# Fitting a nanobody to the strands of Gar1

How can a binder cover greasy side chains without stranding the charges and backbone groups that lie among them? That is the problem posed by this mostly β-strand site on Gar1, a component of the H/ACA RNA-protein complex, here from Archaeoglobaceae. Nothing is measured in the lab: the structures are predicted, and each effect is called from a computed score for the interface.

Target sequence: MLKRIGIVAKISKTGNIIVKAEYVPKIGADVVDKRLRKIGYVYDVIGPVSQPYVVVRPKDKNPDLSGSELFVVIEDGRGGKGKGKGGRKKGGRKGEGSRKGRNR

Starting nanobody: QVQLVESGGGSVQAGGSLRLSCAASGSTSGINVMGWYRQAPGKQRELVAAIFSDDTALYADFVKGRFTISRDNAKNTVYLQMNSLKPEDTAVYYCKARVRVGPGSLEQYDYWGQGTQVTVSS

Predicted structure:
């Protein structure tokens, strides 16, 4: 149900929360703290698979969250097809990124 | 739509310094993060440092204050100052730019440079 993303490593100059991630959530997922208070949503994921970083866009101004744990709510048993909807749309070509830079 | 050209690589003795440059050209207005990755033979590519459009810098743990990433927005160029180099820093260093398109869609595209070799000898 509740899945830990990791520890907040840095707050950006514009207030985005950068998490050193142990688990990579879906972009757009709601992010909460350990008390289930809504912090924001997953805005971006950067870095290699071996050490990803999750960028969280906050909903409101936040106190310094450095060192805090952040979480997402994982839906168990969801049978929807939303994530497969664009699988064949192909993104088509955009330079040489079609094999690796394309989000499916 | 984005081309990246790295420069500044080369050979240096342990303890030395190098400064890498990555110049971006083309449709650069959509770049939301640029960064440096490295890959040594037989190892996976790893993040070294990244800089966001708001100038926030992020470093991998192994950097330990030895490297500094910076940006010159007027030149669309990102730099990596590497000090106190060690033999284990030997790798090909790649520049990467991420372009985010469309609000709401969260669609993103990655562009890579050709890589520049850094060799640190004992």
């Amino acid at each position: 149900m509740l899945k830990r993303i990791g520890i907040v490593a840095k707050i950006s100059k514009t207030g985005n929360i950068i998490v050193k991630a142990e688990y990579v959530p879906k972009i757009g997922a709601d992010v909460v703290d350990k008390r289930l208070r809504k912090i924001g949503y997953v805005y971006d994921v950067i870095g290699p698979v071996s050490q990803p970083y999750v960028v969280v866009r906050p909903k409101d101004k936040n106190p310094d969250l450095s060192g805090s744990e952040l979480f997402v709510v994982i839906e168990d048993g969801r049978g929807g097809k939303g994530k497969g909807k664009g699988g064949r749309k192909k993104g088509g070509r955009k330079g040489e990124g079609s094999r690796k830079g394309r989000n499916r | 739509q984005v081309q990246l050209v790295e420069s500044g690589g080369g050979s240096v003795q342990a303890g030395g310094s190098l400064r890498l440059s990555c110049a971006a050209s083309g449709s650069t207005s959509g770049i939301n993060v640029m960064g440096w990755y490295r890959q040594a033979p037989g190892k996976q590519r790893e993040l070294v440092a990244a800089i966001f459009s708001d100038d926030t810098a992020l470093y991998a743990d192994f950097v330990k204050g030895r490297f500094t990433i910076s940006r010159d927005n007027a030149k669309n160029t990102v730099y990596l100052q590497m000090n106190s180099l060690k033999p284990e820093d030997t790798a090909v260093y790649y520049c990467k730019a991420r372009v985010r398109v469309g609000p709401g869609s969260l669609e993103q595209y990655d562009y890579w440079g050709q890589g520049t070799q850094v060799t640190v000898s004992s």

Residues are numbered sequentially along each chain, not by an antibody scheme. Mutations are always in the binder, and each candidate is built on and compared with the reference, the best design so far.

## CDR2 and the strand surface

The first candidate combines D55Y and L58I in CDR2, and the modelled interaction gets weaker. The binder's Asp55 only grazes target Lys13, whereas its Leu58 rests against target Ile18 and Tyr53. Isoleucine branches closer to the backbone and may fit less well, but without a reliable pose, neither mutation can be singled out.

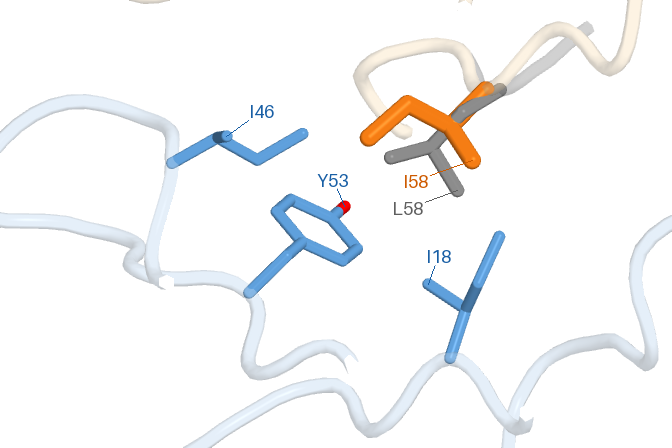
L58I near target Ile18, Ile46 and Tyr53, with the old side chain gray, the new one orange and target residues blue. These views use one predicted model apiece and draw its polar contacts as dashes; only those that persist from model to model count as bonds in the text.

L58F with R100A is disfavored by the calculation, and the pose becomes uncertain. Phenylalanine adds bulk at the leucine's site, while alanine removes a CDR3 arginine that lies against target Tyr43 and hydrogen-bonds to its backbone. Either could be costly.

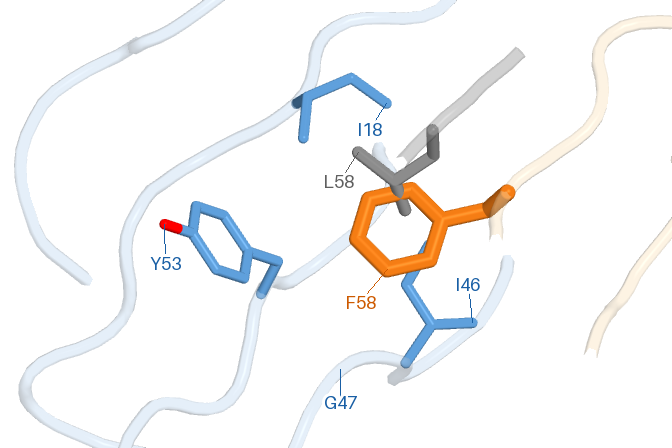
L58F beside target Ile18, Ile46 and Tyr53.

Pairing D54R with D110Y is inferior by the score. The binder's Asp54 hydrogen-bonds to target Ser12 and Thr14 and to the backbone of Lys13 and Thr14; its Asp110, in CDR3, has no lasting contact. The charge reversal at 54 is the likelier culprit, though no dependable pose confirms this.

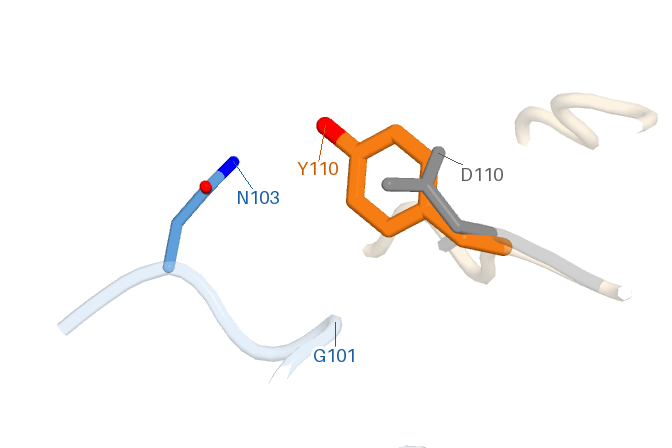
D110Y overlaid on the earlier pose, with target Gly101 and Asn103.

With L58Q alone, the modelled interaction weakens and no trustworthy arrangement emerges. Glutamine puts a polar amide where leucine meets target Ile18 and Tyr53, suggesting that this spot needs a nonpolar partner.

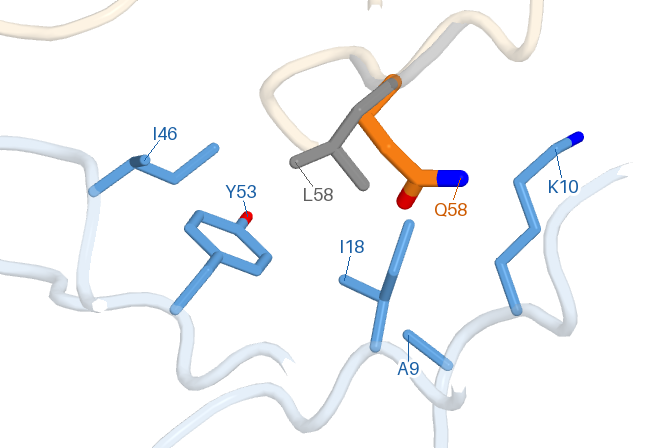
L58Q overlaid on the earlier pose, near target Ile18 and Tyr53.

The calculation disfavors F52Y together with L58P. The binder's Phe52 covers target Ile18, Ile46 and Val55, a poor environment for an added hydroxyl, and proline could distort the backbone at 58. The pose is too uncertain to separate these explanations.

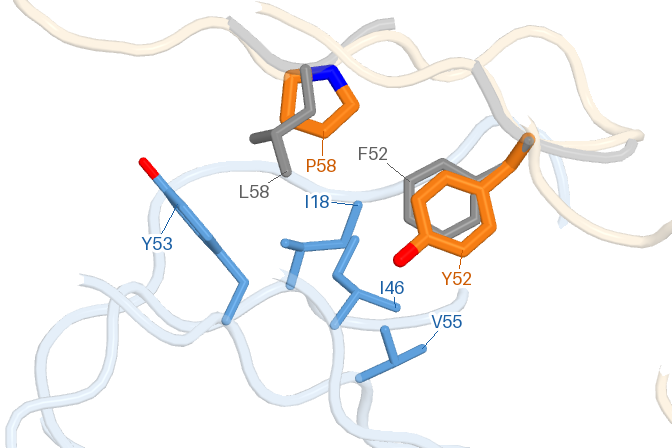
F52Y and L58P overlaid on the earlier pose, with target Ile18, Ile46, Tyr53 and Val55.

## CDR3 and the edge around target Asp44

Y59N with R98H makes the modelled interaction much stronger, and this candidate becomes the reference. In CDR2, Tyr59 only skims target Tyr53, and asparagine makes no steady contact. In CDR3, Arg98 forms a salt bridge with target Asp44 and a hydrogen bond to the Val45 backbone; histidine instead hydrogen-bonds to Asp44 and nestles against it and Ile46.

The binder also shifts, bringing its Val33 against target Ile46 and its Arg100 against Asp44. A compact ring may allow a closer fit, but the two mutations share the credit.

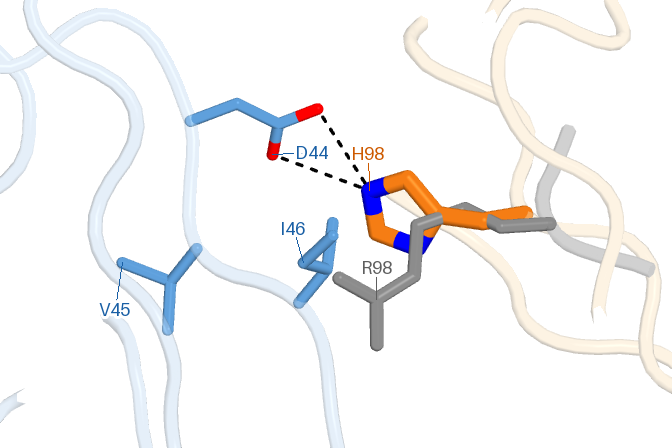
R98H beside target Asp44, Val45 and Ile46.

G104D leaves the score essentially level and is not kept. Although the pose moves, neither glycine nor aspartate at this CDR3 position holds on to the target.

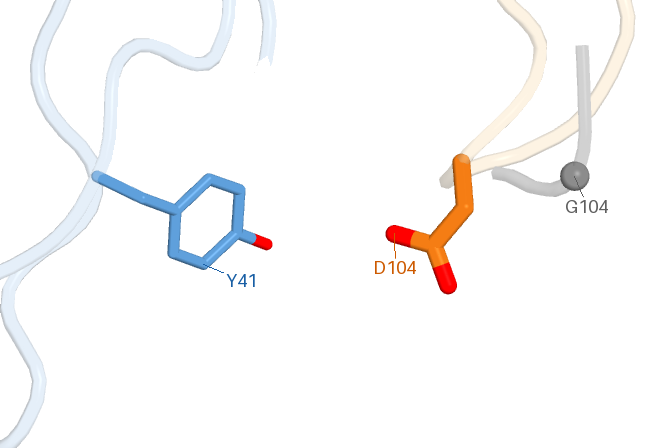
G104D near target Tyr41, with the old binder overlaid on the new pose.

R100F is inferior by the score. In the reference, the binder's Arg100 makes a salt bridge with target Asp44 and a hydrogen bond to the Tyr43 backbone. Phenylalanine leans on Tyr43 in a shifted pose but can supply neither polar interaction, which probably explains the loss.

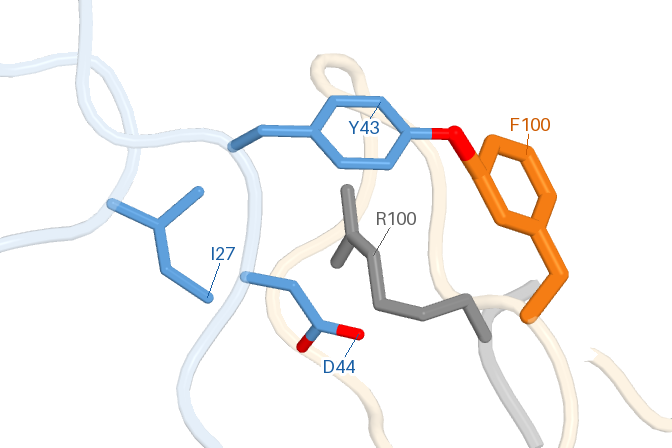
R100F with target Ile27, Tyr43 and Asp44.

A57Q plus H98V is strongly disfavored, leaving no credible pose. The binder's Ala57 bonds to target Lys10 through its backbone, which glutamine could in principle still do. Valine, however, cannot reproduce the hydrogen bond from His98 to target Asp44. That makes it a suspect, although the pairing leaves the cause open.

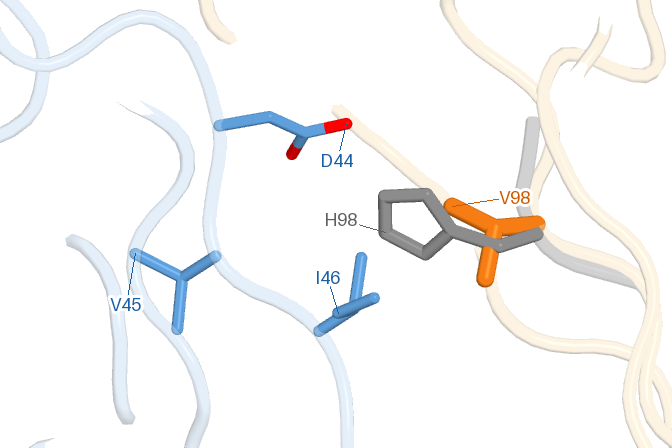
H98V overlaid on the earlier pose, with target Asp44, Val45 and Ile46.

## CDR1 and CDR2 across the site

F52M weakens the modelled interaction. Methionine still reaches target Ile18 and Val55 but loses Ile46, and the binder shifts so that its Gln108 meets target Ile27. A flexible chain seems to cover this patch less well than a flat ring.

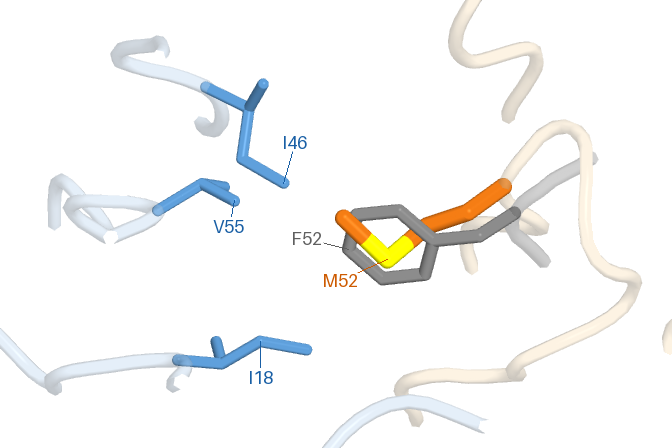
F52M among target Ile18, Ile46 and Val55.

N32F, in CDR1, is superior by the score and joins the reference. Asparagine offers a hydrogen bond to target Asp44; phenylalanine gives that up and, as the pose adjusts, lies against Tyr43, Asp44 and Val55. With the binder's His98 and Arg100 already serving the carboxylate, broader surface contact is plausibly worth more than another hydrogen bond.

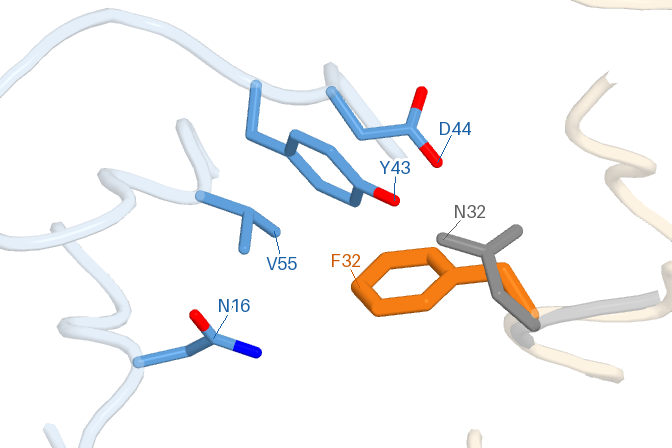
N32F near target Tyr43, Asp44 and Val55, with the old binder overlaid on the new pose.

Combining V33R and L106F makes the modelled interaction much weaker, and the placement becomes unreliable. The binder's Val33 now only brushes target Asp44 and Ile46, and its Leu106, in CDR3, has no consistent partner. Arginine might crowd the interface, but these slight contacts do not explain so large a loss.

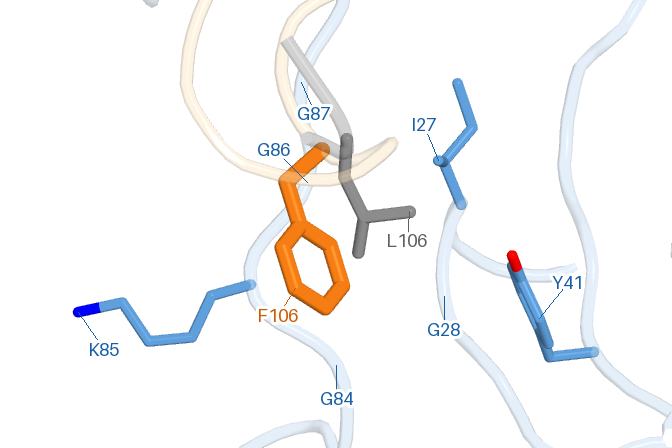
L106F overlaid on the earlier pose, near target Ile27, Gly28 and Tyr41.

D55E is disfavored by the calculation. Both acids make only glancing contact with target Lys13. The pose shifts, but the contacts offer no clear explanation.

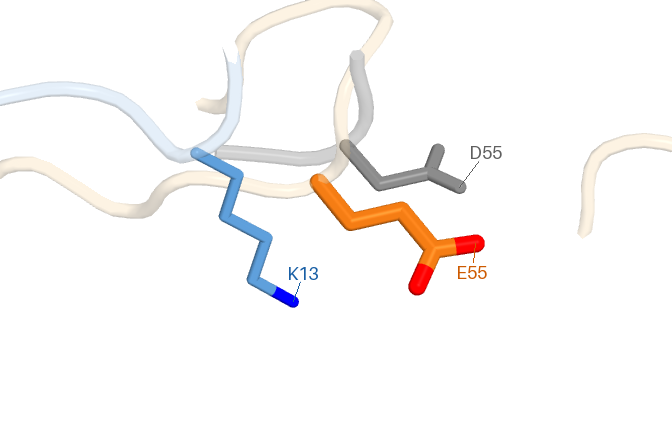
D55E beside target Lys13.

D54Y is far inferior by the score, with no convincing pose. The binder's small carboxylate gathers hydrogen bonds from target Ser12, Lys13 and Thr14, a network that a bulky phenol is unlikely to reproduce. This single mutation supports the earlier suspicion that Asp54 is an anchor.

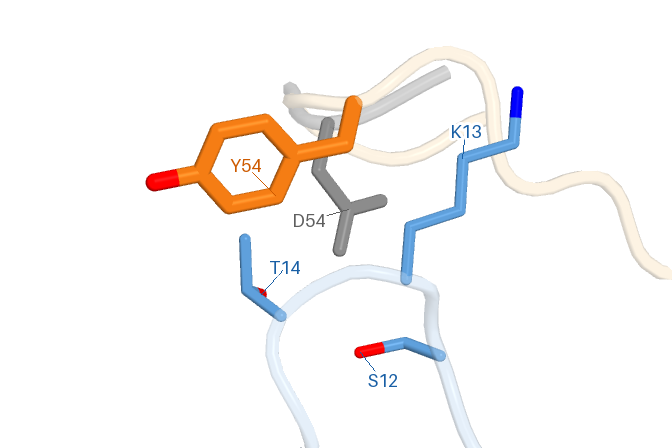
D54Y overlaid on the earlier pose, with target Ser12, Lys13 and Thr14.

## The loops around target Tyr43 and Asp44

With H98Q, the modelled interaction gets much weaker and the pose is no longer well defined. Glutamine can donate a hydrogen bond, as arginine can, so that ability alone seems insufficient. Histidine's ring probably matters because it also fits against target Asp44 and Ile46.

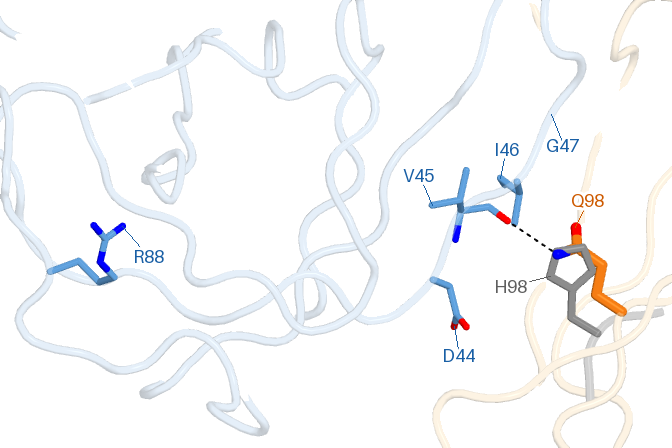
H98Q with target Asp44, Val45 and Ile46.

Q108R is favored by the calculation and is carried forward. In the reference, this CDR3 glutamine lies just within reach of target Ile27, Tyr43 and Asp44. Arginine forms a salt bridge with Asp44 as the pose shifts, and its extra length and positive charge likely account for the gain.

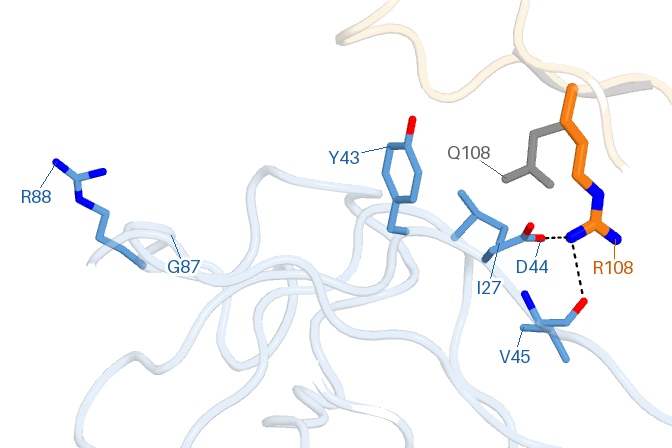
Q108R near target Ile27, Tyr43 and Asp44.

F32Y with D54Q proves far inferior by the score and yields no reliable pose. Tyrosine adds a hydroxyl to the ring lying against target Tyr43, Asp44 and Val55, while glutamine removes the charge facing Ser12 through Thr14. Losing Asp54 could be enough, so this says little about tyrosine at 32.

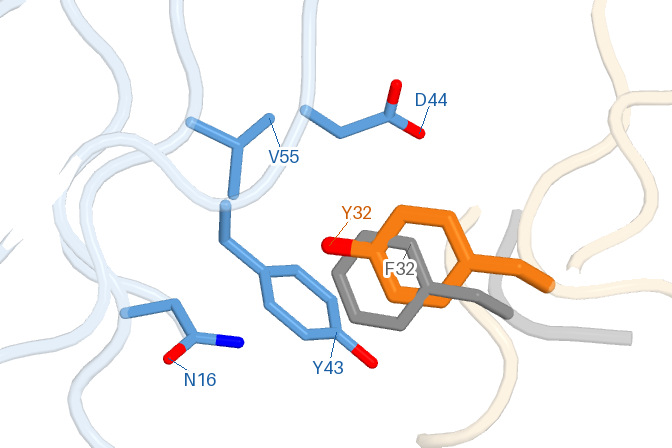
F32Y among target Asn16, Tyr43, Asp44 and Val55.

S105R leaves the modelled interaction about unchanged and is not adopted. In a shifted pose, the CDR3 arginine rests on target Tyr43, which serine hardly reaches. An added contact need not bring a net gain.

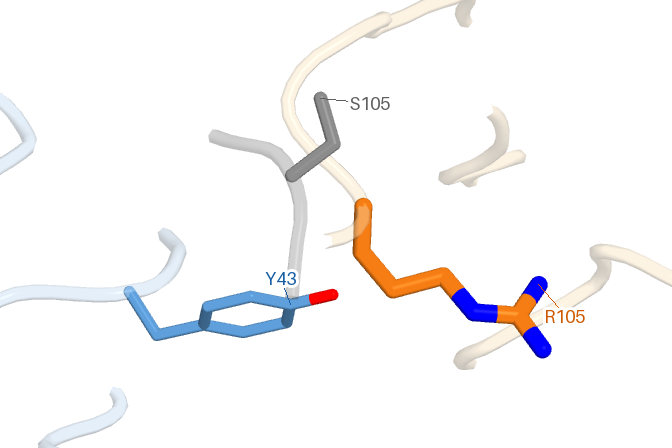
S105R beside target Tyr43, with the old binder overlaid on the new pose.

E107V is neutral by the score, so the reference stands. This CDR3 glutamate has no stable partner, and valine only grazes target Arg88, leaving little to lose or gain.

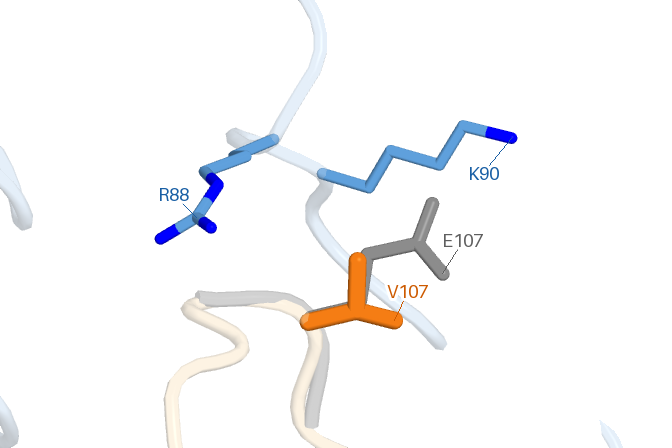
E107V near target Arg88 and Lys90, with the old binder overlaid on the new pose.

## The assembled interface

The best design carries N32F, Y59N, R98H and Q108R. It is far superior to the start by the score, and its interface is predicted with confidence.

Final nanobody: QVQLVESGGGSVQAGGSLRLSCAASGSTSGIFVMGWYRQAPGKQRELVAAIFSDDTALNADFVKGRFTISRDNAKNTVYLQMNSLKPEDTAVYYCKAHVRVGPGSLERYDYWGQGTQVTVSS

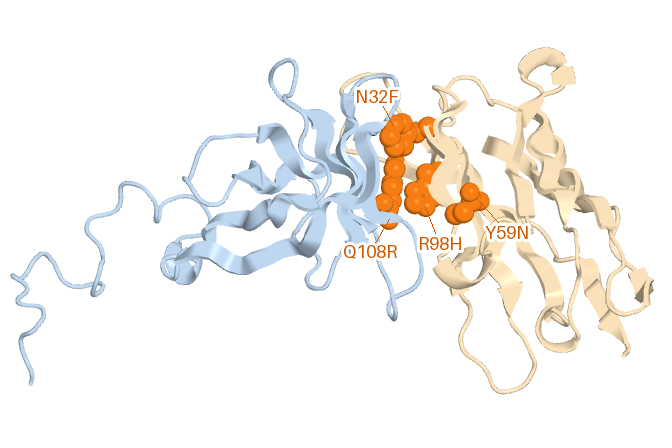
The final complex, with the target pale blue, the binder pale orange and side chains that differ from the start as orange spheres.

## What this target wants from a binder

The predictions favor nonpolar cover for target Ile18, Tyr53 and Val55, supplied by the binder's Phe52 and Leu58, with Phe32 extending it to Tyr43. At target Ser12 through Thr14, they favor a short, acidic hydrogen-bond acceptor, the binder's Asp54. Around target Asp44, they favor a compact polar ring at binder position 98 and arginines at 100 and 108.

Supporting contacts join binder Thr56 and Ala57 to target Lys10, and binder Leu106 to target Ile27 and Tyr41. In the framework, Tyr37 and Leu47 meet target Gly47, and Asp61 pairs with target Lys20. Their individual worth remains untested.

The single mutations argue against a polar amide at binder position 58, a flexible chain at 52 or 98, a bulky ring at 54, a longer acid at 55, and an aromatic in place of the charge at 100. The substitutions tried at 104, 105 and 107 make little predicted difference.